A binder for this site on the BED-type domain-containing protein from Sulfodiicoccus acidiphilus has several kinds of chemistry to satisfy at once. Aromatic and aliphatic side chains lie beside a strand with backbone groups available for hydrogen bonding, and both acidic and basic residues surround them. The starting design is a 63-residue minibinder built mainly of helices. All structures and changes in binding described here come from computation, and none has been checked by experiment.

Target sequence: MGSGIETMVEKLVVPTVKVACGFKVEDNELIALVGFAMAPTSREVLTKVSFWLFKINGSVLKCGICDRGPLTRKGLFLHLTRVHREEVKALVRDELTRELKKVAHAGKADLL

Starting binder: DEERRRRERAEREIERLIERLLRQRPAASEEERAEFRRALRRRVDGSAESLEILAEILRQMLQ

Predicted structure:
């Protein structure tokens, strides 16, 4: 399970950046990456992390991490994946860990 | 006046899109819902233009 989390983190980096840039990540794409069971949890991770990755000032996009801009959607995608890959990984790892703890605690609460 | 109406229309659309996203998360607590809304609102400067771009991004998340 521990090594499996890092594998999922790696798989979720690019999809997370896609969502942040306003590109679609299809459900079948996500299922292929992480499986049926983990796809809903992974969707939550993508969505929540993506909120940190962009800012919008007037009519232009900026990087949510370093404020570089103005950027197009494709420019933001390249910038995040090339300049901030490790930072995105860390954000994904932190959020995935939090989401998995919620699932575990909800299961324990149901047993009480 | 025209800018105010444009911004108000965009604000209403953002609220509708956020509510649709929150409905996809039925287990979320009231506090989690509030944080979700705050996190999104921090991403824009409040101009009509920025709200319209945020709406486009949110529509893609709902597709």
């Amino acid at each position: 399970m521990g090594s499996g989390i890092e594998t999922m983190v790696e798989k979720l980096v690019v999809p997370t950046v896609k969502v942040a840039c306003g590109f679609k990540v299809e459900d079948n794409e996500l299922i292929a990456l992480v499986g049926f069971a983990m796809a809903p949890t992974s969707r939550e991770v993508l969505t929540k992390v993506s909120f940190w990755l962009f800012k919008i000032n007037g009519s232009v996009l900026k990087c949510g991490i370093c404020d570089r801009g103005p950027l197009t959607r494709k420019g933001l995608f390249l910038h995040l994946t090339r300049v901030h890959r490790e930072e995105v990984k860390a954000l994904v790892r932190d959020e995935l860990t939090r989401e998995l703890k919620k699932v575990a605690h909800a299961g324990k609460a149901d047993l009480l | 006046d025209e800018e105010r109406r444009r911004r108000e229309r965009a604000e209403r659309e953002i609220e509708r899109l956020i509510e649709r996203l929150l409905r996809q998360r039925p287990a979320a607590s009231e506090e989690e819902r509030a944080e979700f809304r705050r996190a999104l609102r921090r991403r824009v400067d409040g101009s009509a233009e920025s709200l319209e771009i945020l709406a486009e991004i949110l529509r893609q998340m709902l597709q």

In the starting model, the binder's second helix lies against target T47 and F51. The loop that follows pairs its backbone with target I56, and the third helix runs across target G58, S59, I56, F54 and G22. Binder R25, E32 and E56 form salt bridges with target E44, K102 and R73, respectively. Every replacement is made in the binder, and each variant is built on and compared with the current lead, which at first is this starting design.

S50Q is expected to weaken the complex with the target greatly. Binder S50, in the third helix, sits against target I56 and G58 and shares a backbone hydrogen bond with G58. With glutamine there, the model cannot place the binder reliably. A plausible reading is that backbones this close together leave little room for a longer side chain. The starting design remains the lead.

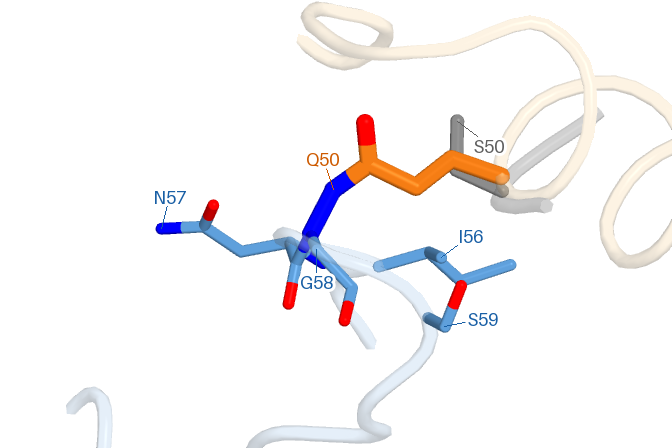
Binder S50Q near target I56, N57, G58 and S59, with the old side chain gray, the new one orange and target residues blue, as in all the close-ups. Only one of the repeated predictions is pictured each time, with dashes for its possible hydrogen bonds; the text follows the consensus of the predictions, so the two can differ.

For binding to the target, R25F/E49D is predicted to be beneficial. In a binder loop, R25 gives up its salt bridge to target E44, and the phenylalanine lies across target R43, E44 and T47. Binder D49, a shorter acid in the third helix, keeps the contacts that glutamate makes with target G58 and S59. Broader packing at position 25 may be worth more than an exposed ion pair, although the two replacements cannot be judged separately. Both go forward into the new lead.

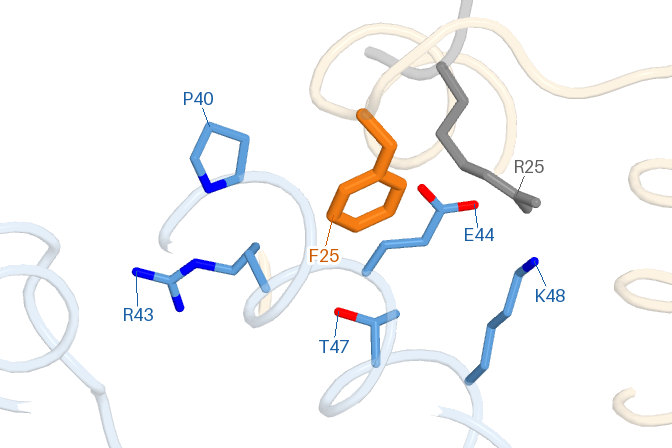
Binder R25F with target P40, R43, E44, T47 and K48.

Introduce F25R/Q60H and the model gives a decline in binding. Binder R25 recovers the salt bridge to target E44, but loses the ring's contacts with target R43 and T47 and brings positive charge near target K48 and K102. Binder H60 stays against target G22 and adds a hydrogen bond to its backbone, while binder L58 loses touch with target F51. Lost packing and charge repulsion could outweigh the added polar bonds, though histidine may share the blame. The lead keeps F25 and Q60.

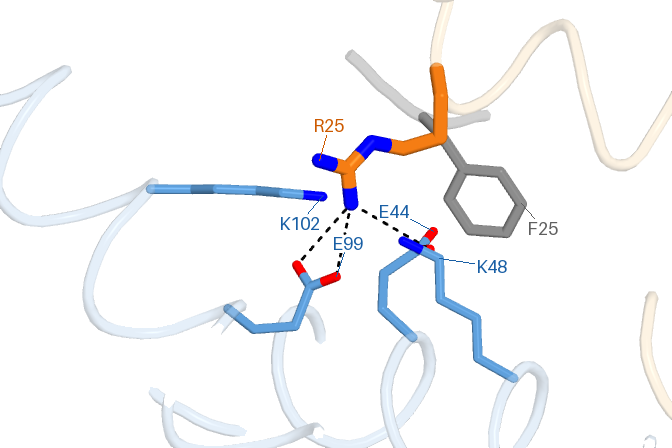
Binder F25R with target E44, K48, E99 and K102, the old binder laid onto the new pose.

S50T is expected to make the complex much weaker. In the current lead, binder S50 touches target I56 and holds the backbone hydrogen bond to target G58, whereas the threonine variant has no trustworthy bound arrangement. Threonine keeps the hydroxyl and adds only a methyl group, which suggests that even a small branch crowds this spot or disturbs the start of the helix. Serine stays.

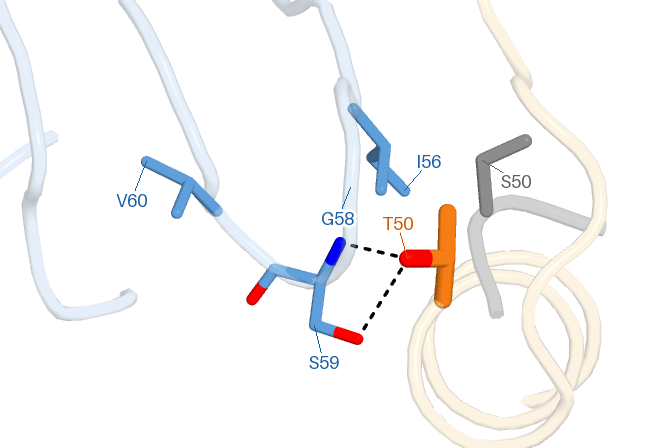
Binder S50T with target I56, G58, S59 and V60.

For binding, F25Y/E56D is predicted to be roughly neutral. Binder Y25 rests on target E44 alone, without the contacts phenylalanine makes to target R43 and T47. In the third helix, binder D56 preserves the salt bridge to target R73 but no longer packs against it, and binder I57 picks up a contact with target G22. These shifts may be minor or may offset one another, and the lead is unchanged.

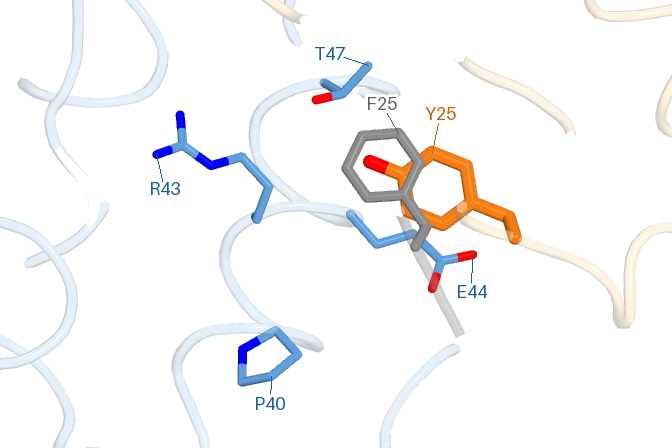
Binder F25Y with target P40, R43, E44 and T47.

Introduce E32K/S50D and the prediction is a steep decline in binding, with no dependable pose. Binder E32, in the second helix, pairs with target K102 while also lying near the acidic target E99. Lysine would relieve that repulsion but put a positive charge beside K102. Aspartate at binder position 50 would bring more bulk and a charge to the close approach at target I56 and G58. Either could account for the result, and neither is kept.

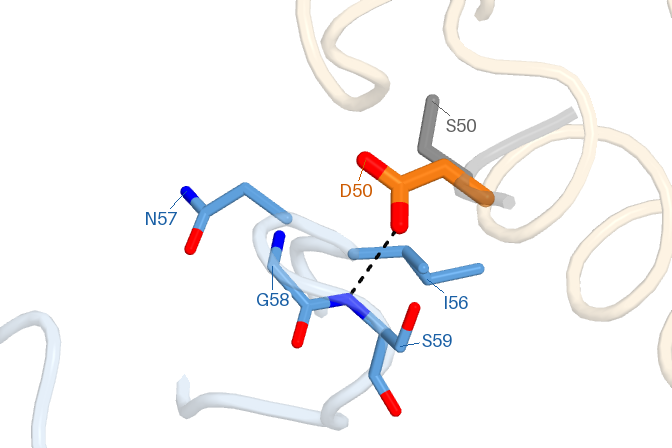
Binder S50D with target I56, N57, G58 and S59.

L40A is expected to strengthen the complex. Binder position 40, in the second helix, touches target F51 as either leucine or alanine, and binder I57 gains a contact with target G22. The smaller side chain may let the helices settle more comfortably around the aromatic ring, but the contacts alone do not establish why it helps. A40 becomes part of the lead.

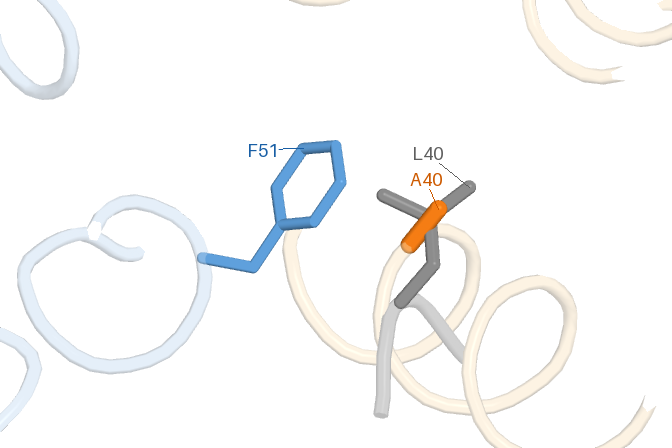
Binder L40A beside target F51.

For binding, D49E/L54N is predicted to be strongly detrimental. Binder E49 meets target G58 and S59 just as aspartate does. At binder position 54, in the third helix, leucine lies against target F54, while asparagine leaves that ring and touches target I56 instead. Trading a hydrophobic contact for a polar amide in a nonpolar patch is the likelier cause, since E49 only restores the starting residue, but this variant does not isolate it. The lead retains D49 and L54.

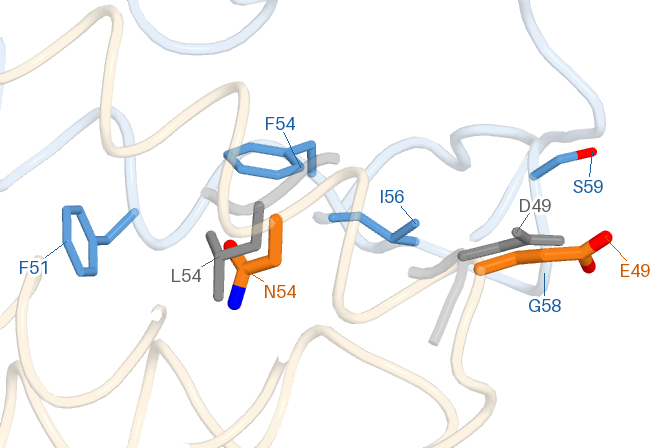
Binder D49E/L54N with target F51, F54, I56, G58 and S59.

Introduce E56P and the model shows no real shift in binding. The salt bridge from binder E56 to target R73 disappears, and proline only grazes the arginine. Elsewhere, binder L62 gains a backbone hydrogen bond to target K24, while binder F25 and Q63 lose their contacts with target K48 and K24, respectively. Proline usually strains a helix, so the tolerance is surprising, and it suggests that this ion pair contributes little. The lead keeps E56.

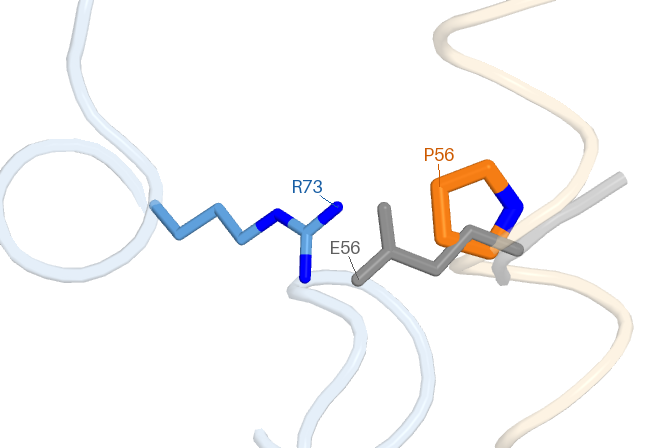
Binder E56P beside target R73.

F25M is expected to strengthen the complex. In the current lead, binder F25 lies on target E44, T47 and K48, and methionine touches the same residues. The contacts therefore do not explain the gain, though a flexible, uncharged chain may fit the carbon-rich parts of these polar side chains more closely than a rigid ring. M25 is carried forward.

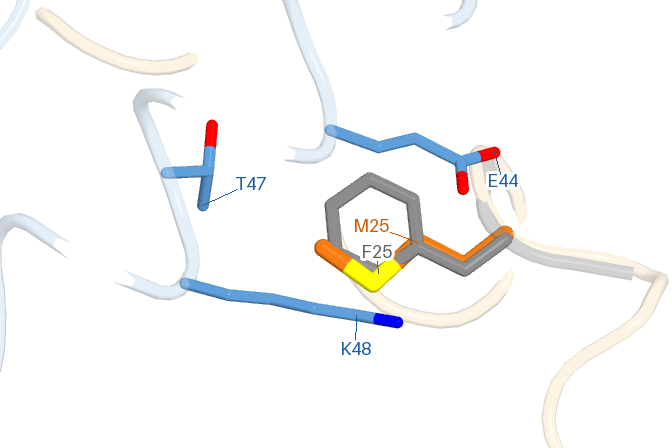
Binder F25M with target E44, T47 and K48.

For binding, A39N/R43N/S50A is predicted to be beneficial. Binder N39 keeps alanine's contact with target F51. In the binder loop, N43 preserves arginine's hydrogen bonds to the backbone of target F51 and F54 and its backbone pairing with target I56, while its packing moves from the two phenylalanines to target K55. Binder A50 still touches target I56 and G58 and keeps the backbone bond to G58, so the serine hydroxyl appears dispensable. Binder F36 also gains a contact with target K48, and binder R42 one with target W52. No single replacement can take the credit, and all three enter the lead.

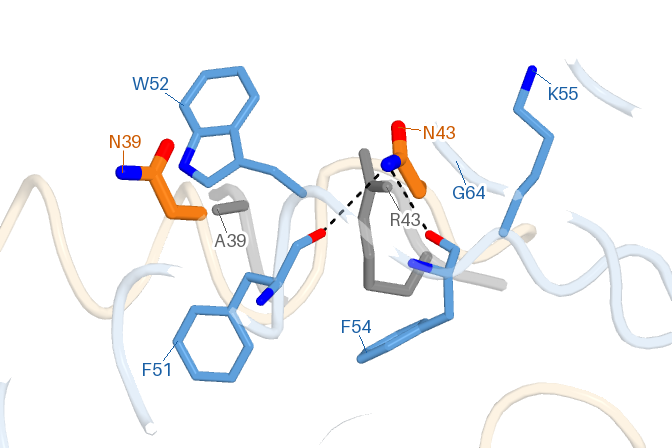
Binder R43N and A39N with target F51, W52, F54, K55 and G64.

Introduce L62P and the prediction is a sharp fall in binding. Binder L62, just past the third helix, makes a backbone hydrogen bond to target K24, and the proline variant cannot be positioned with any certainty. Proline lacks an amide hydrogen and restricts the backbone, so it may disrupt that bond or distort the end of the helix. Leucine stays.

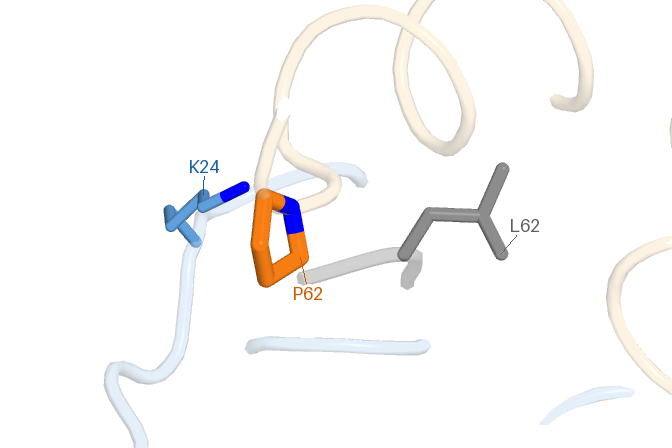
Binder L62P near target K24, the variant laid onto the earlier design's pose.

S47Q is expected to leave the complex about as strong as before. Binder S47, in the loop leading into the third helix, hardly reaches target G58, and glutamine extends far enough to rest against it. This added contact at the edge of the interface seems to be worth little, and the lead keeps serine.

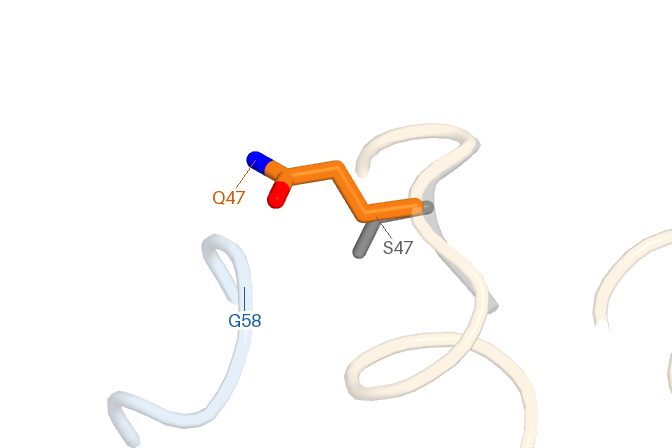
Binder S47Q beside target G58.

For binding, F36Y/V44A/Q63M is predicted to be highly detrimental. Binder Y36 keeps phenylalanine's contacts with target K48 and F51 but loses target T47. Binder A44 still touches target I56, with less hydrophobic surface than valine offers, and the terminal binder residue moves from target D27 to K24 on becoming methionine. Binder E32 now lies near the like charges of target E95 and E99, binder R42 leaves target W52, and binder N43 shifts from target K55 to F54. Poorer central packing and new repulsion are plausible causes, but they cannot be assigned to one replacement. None is adopted.

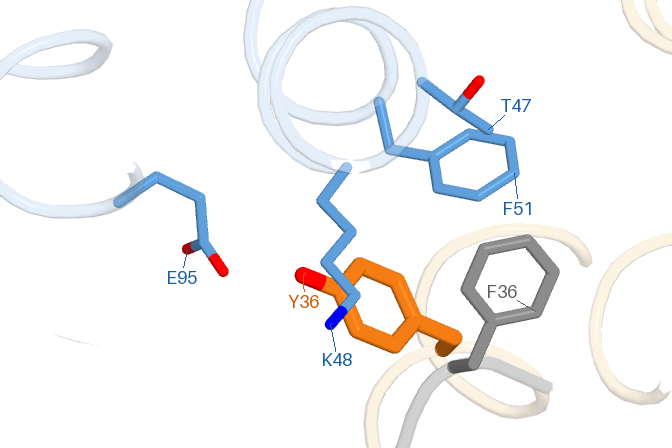
Binder F36Y with target T47, K48, F51 and E95.

Introduce M25Y/Q60N and the computed binding hardly moves. Binder Y25 stays on target E44 and forms a hydrogen bond to target T47, in place of methionine's packing on T47 and K48. Binder N60 remains against target G22 and adds a hydrogen bond to its backbone, and binder M61 gains a contact with target T47. The new interactions may simply compensate for the lost packing. The lead keeps M25 and Q60.

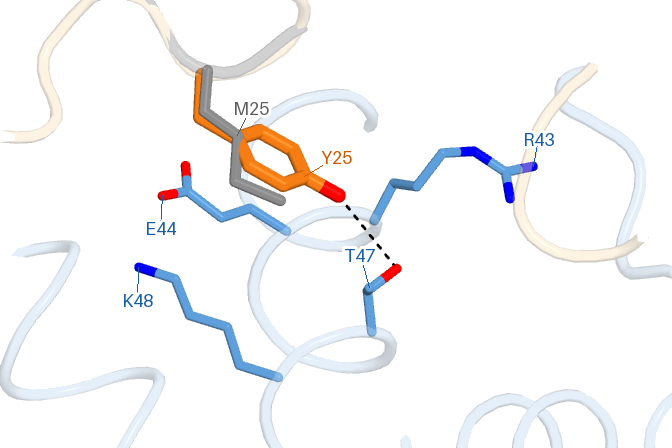
Binder M25Y with target R43, E44, T47 and K48.

E32D is expected to leave the strength of the complex essentially unchanged. Binder D32 keeps the salt bridge to target K102 while giving up glutamate's packing against it. The charge therefore appears to matter more than the length of the side chain. E32 remains in the lead.

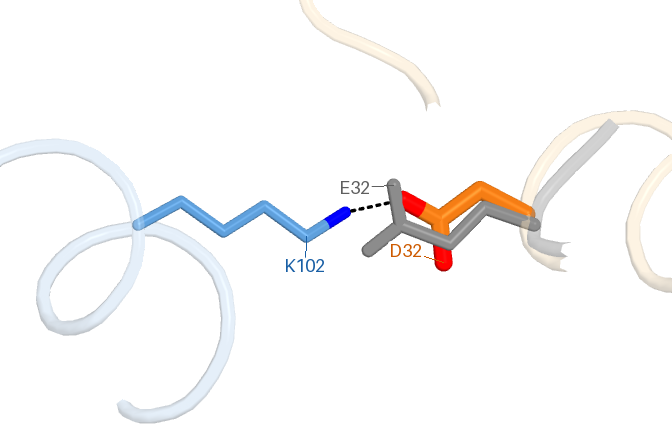
Binder E32D beside target K102.

For binding, E32L/D45S is predicted to be severely detrimental, and no credible pose emerges. Leucine at binder position 32 cannot form the salt bridge to target K102. Binder D45 pairs its backbone with target I56, touches target N57 and hydrogen-bonds to the backbone of target G58. Serine could in principle keep the backbone pairing, but may not reproduce the bond to G58. Either loss could be responsible, and both replacements are rejected.

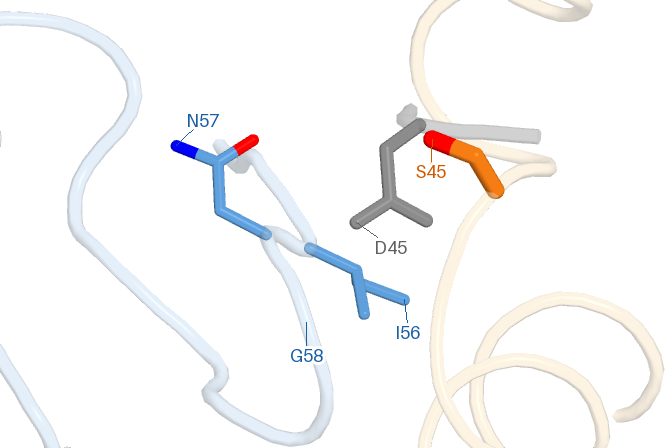
Binder D45S with target I56, N57 and G58.

The best design overall is the lead established by A39N/R43N/S50A. Relative to the start it carries R25M/A39N/L40A/R43N/E49D/S50A. Its predicted binding is far better than that of the starting design, and its interface is modelled with confidence.

Final binder: DEERRRRERAEREIERLIERLLRQMPAASEEERAEFRRNARRNVDGSADALEILAEILRQMLQ

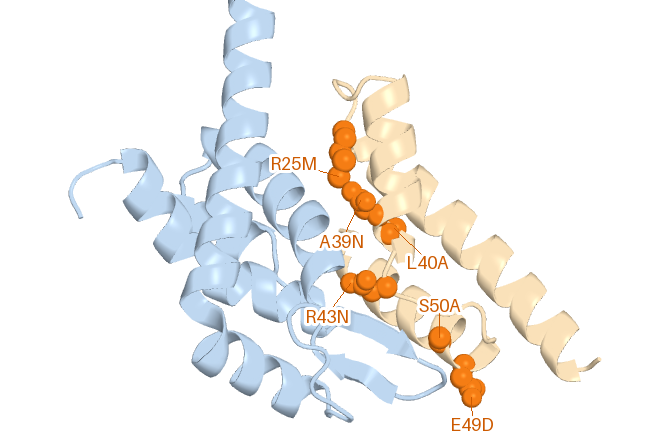
The whole final complex, with the target pale blue, the binder pale orange and the side chains that differ from the start as orange spheres.

The predictions favor a binder that covers target F51, F54 and I56 with mostly nonpolar side chains while pairing its backbone with target I56 and G58. Binder F36, V44, I53, L54, I57, L58 and M61 supply that cover, with alanine preferred to leucine at position 40. Binder N43 and D45 provide hydrogen bonds to the target backbone, and position 50 needs a very small residue such as alanine or serine. At binder position 25, an uncharged side chain that can lie across target E44, T47 and K48 is favored, with methionine ahead of phenylalanine. Either acid serves at position 32, facing target K102, while positions 47 and 56 appear more forgiving.

The clearest things to avoid, by these predictions, are longer or branched side chains at binder position 50 and proline at 62. Restoring arginine at 25, removing the acid at 32 or 45, making 54 polar, and altering F36 or V44 also call for caution, although the evidence against each comes only from variants with several replacements.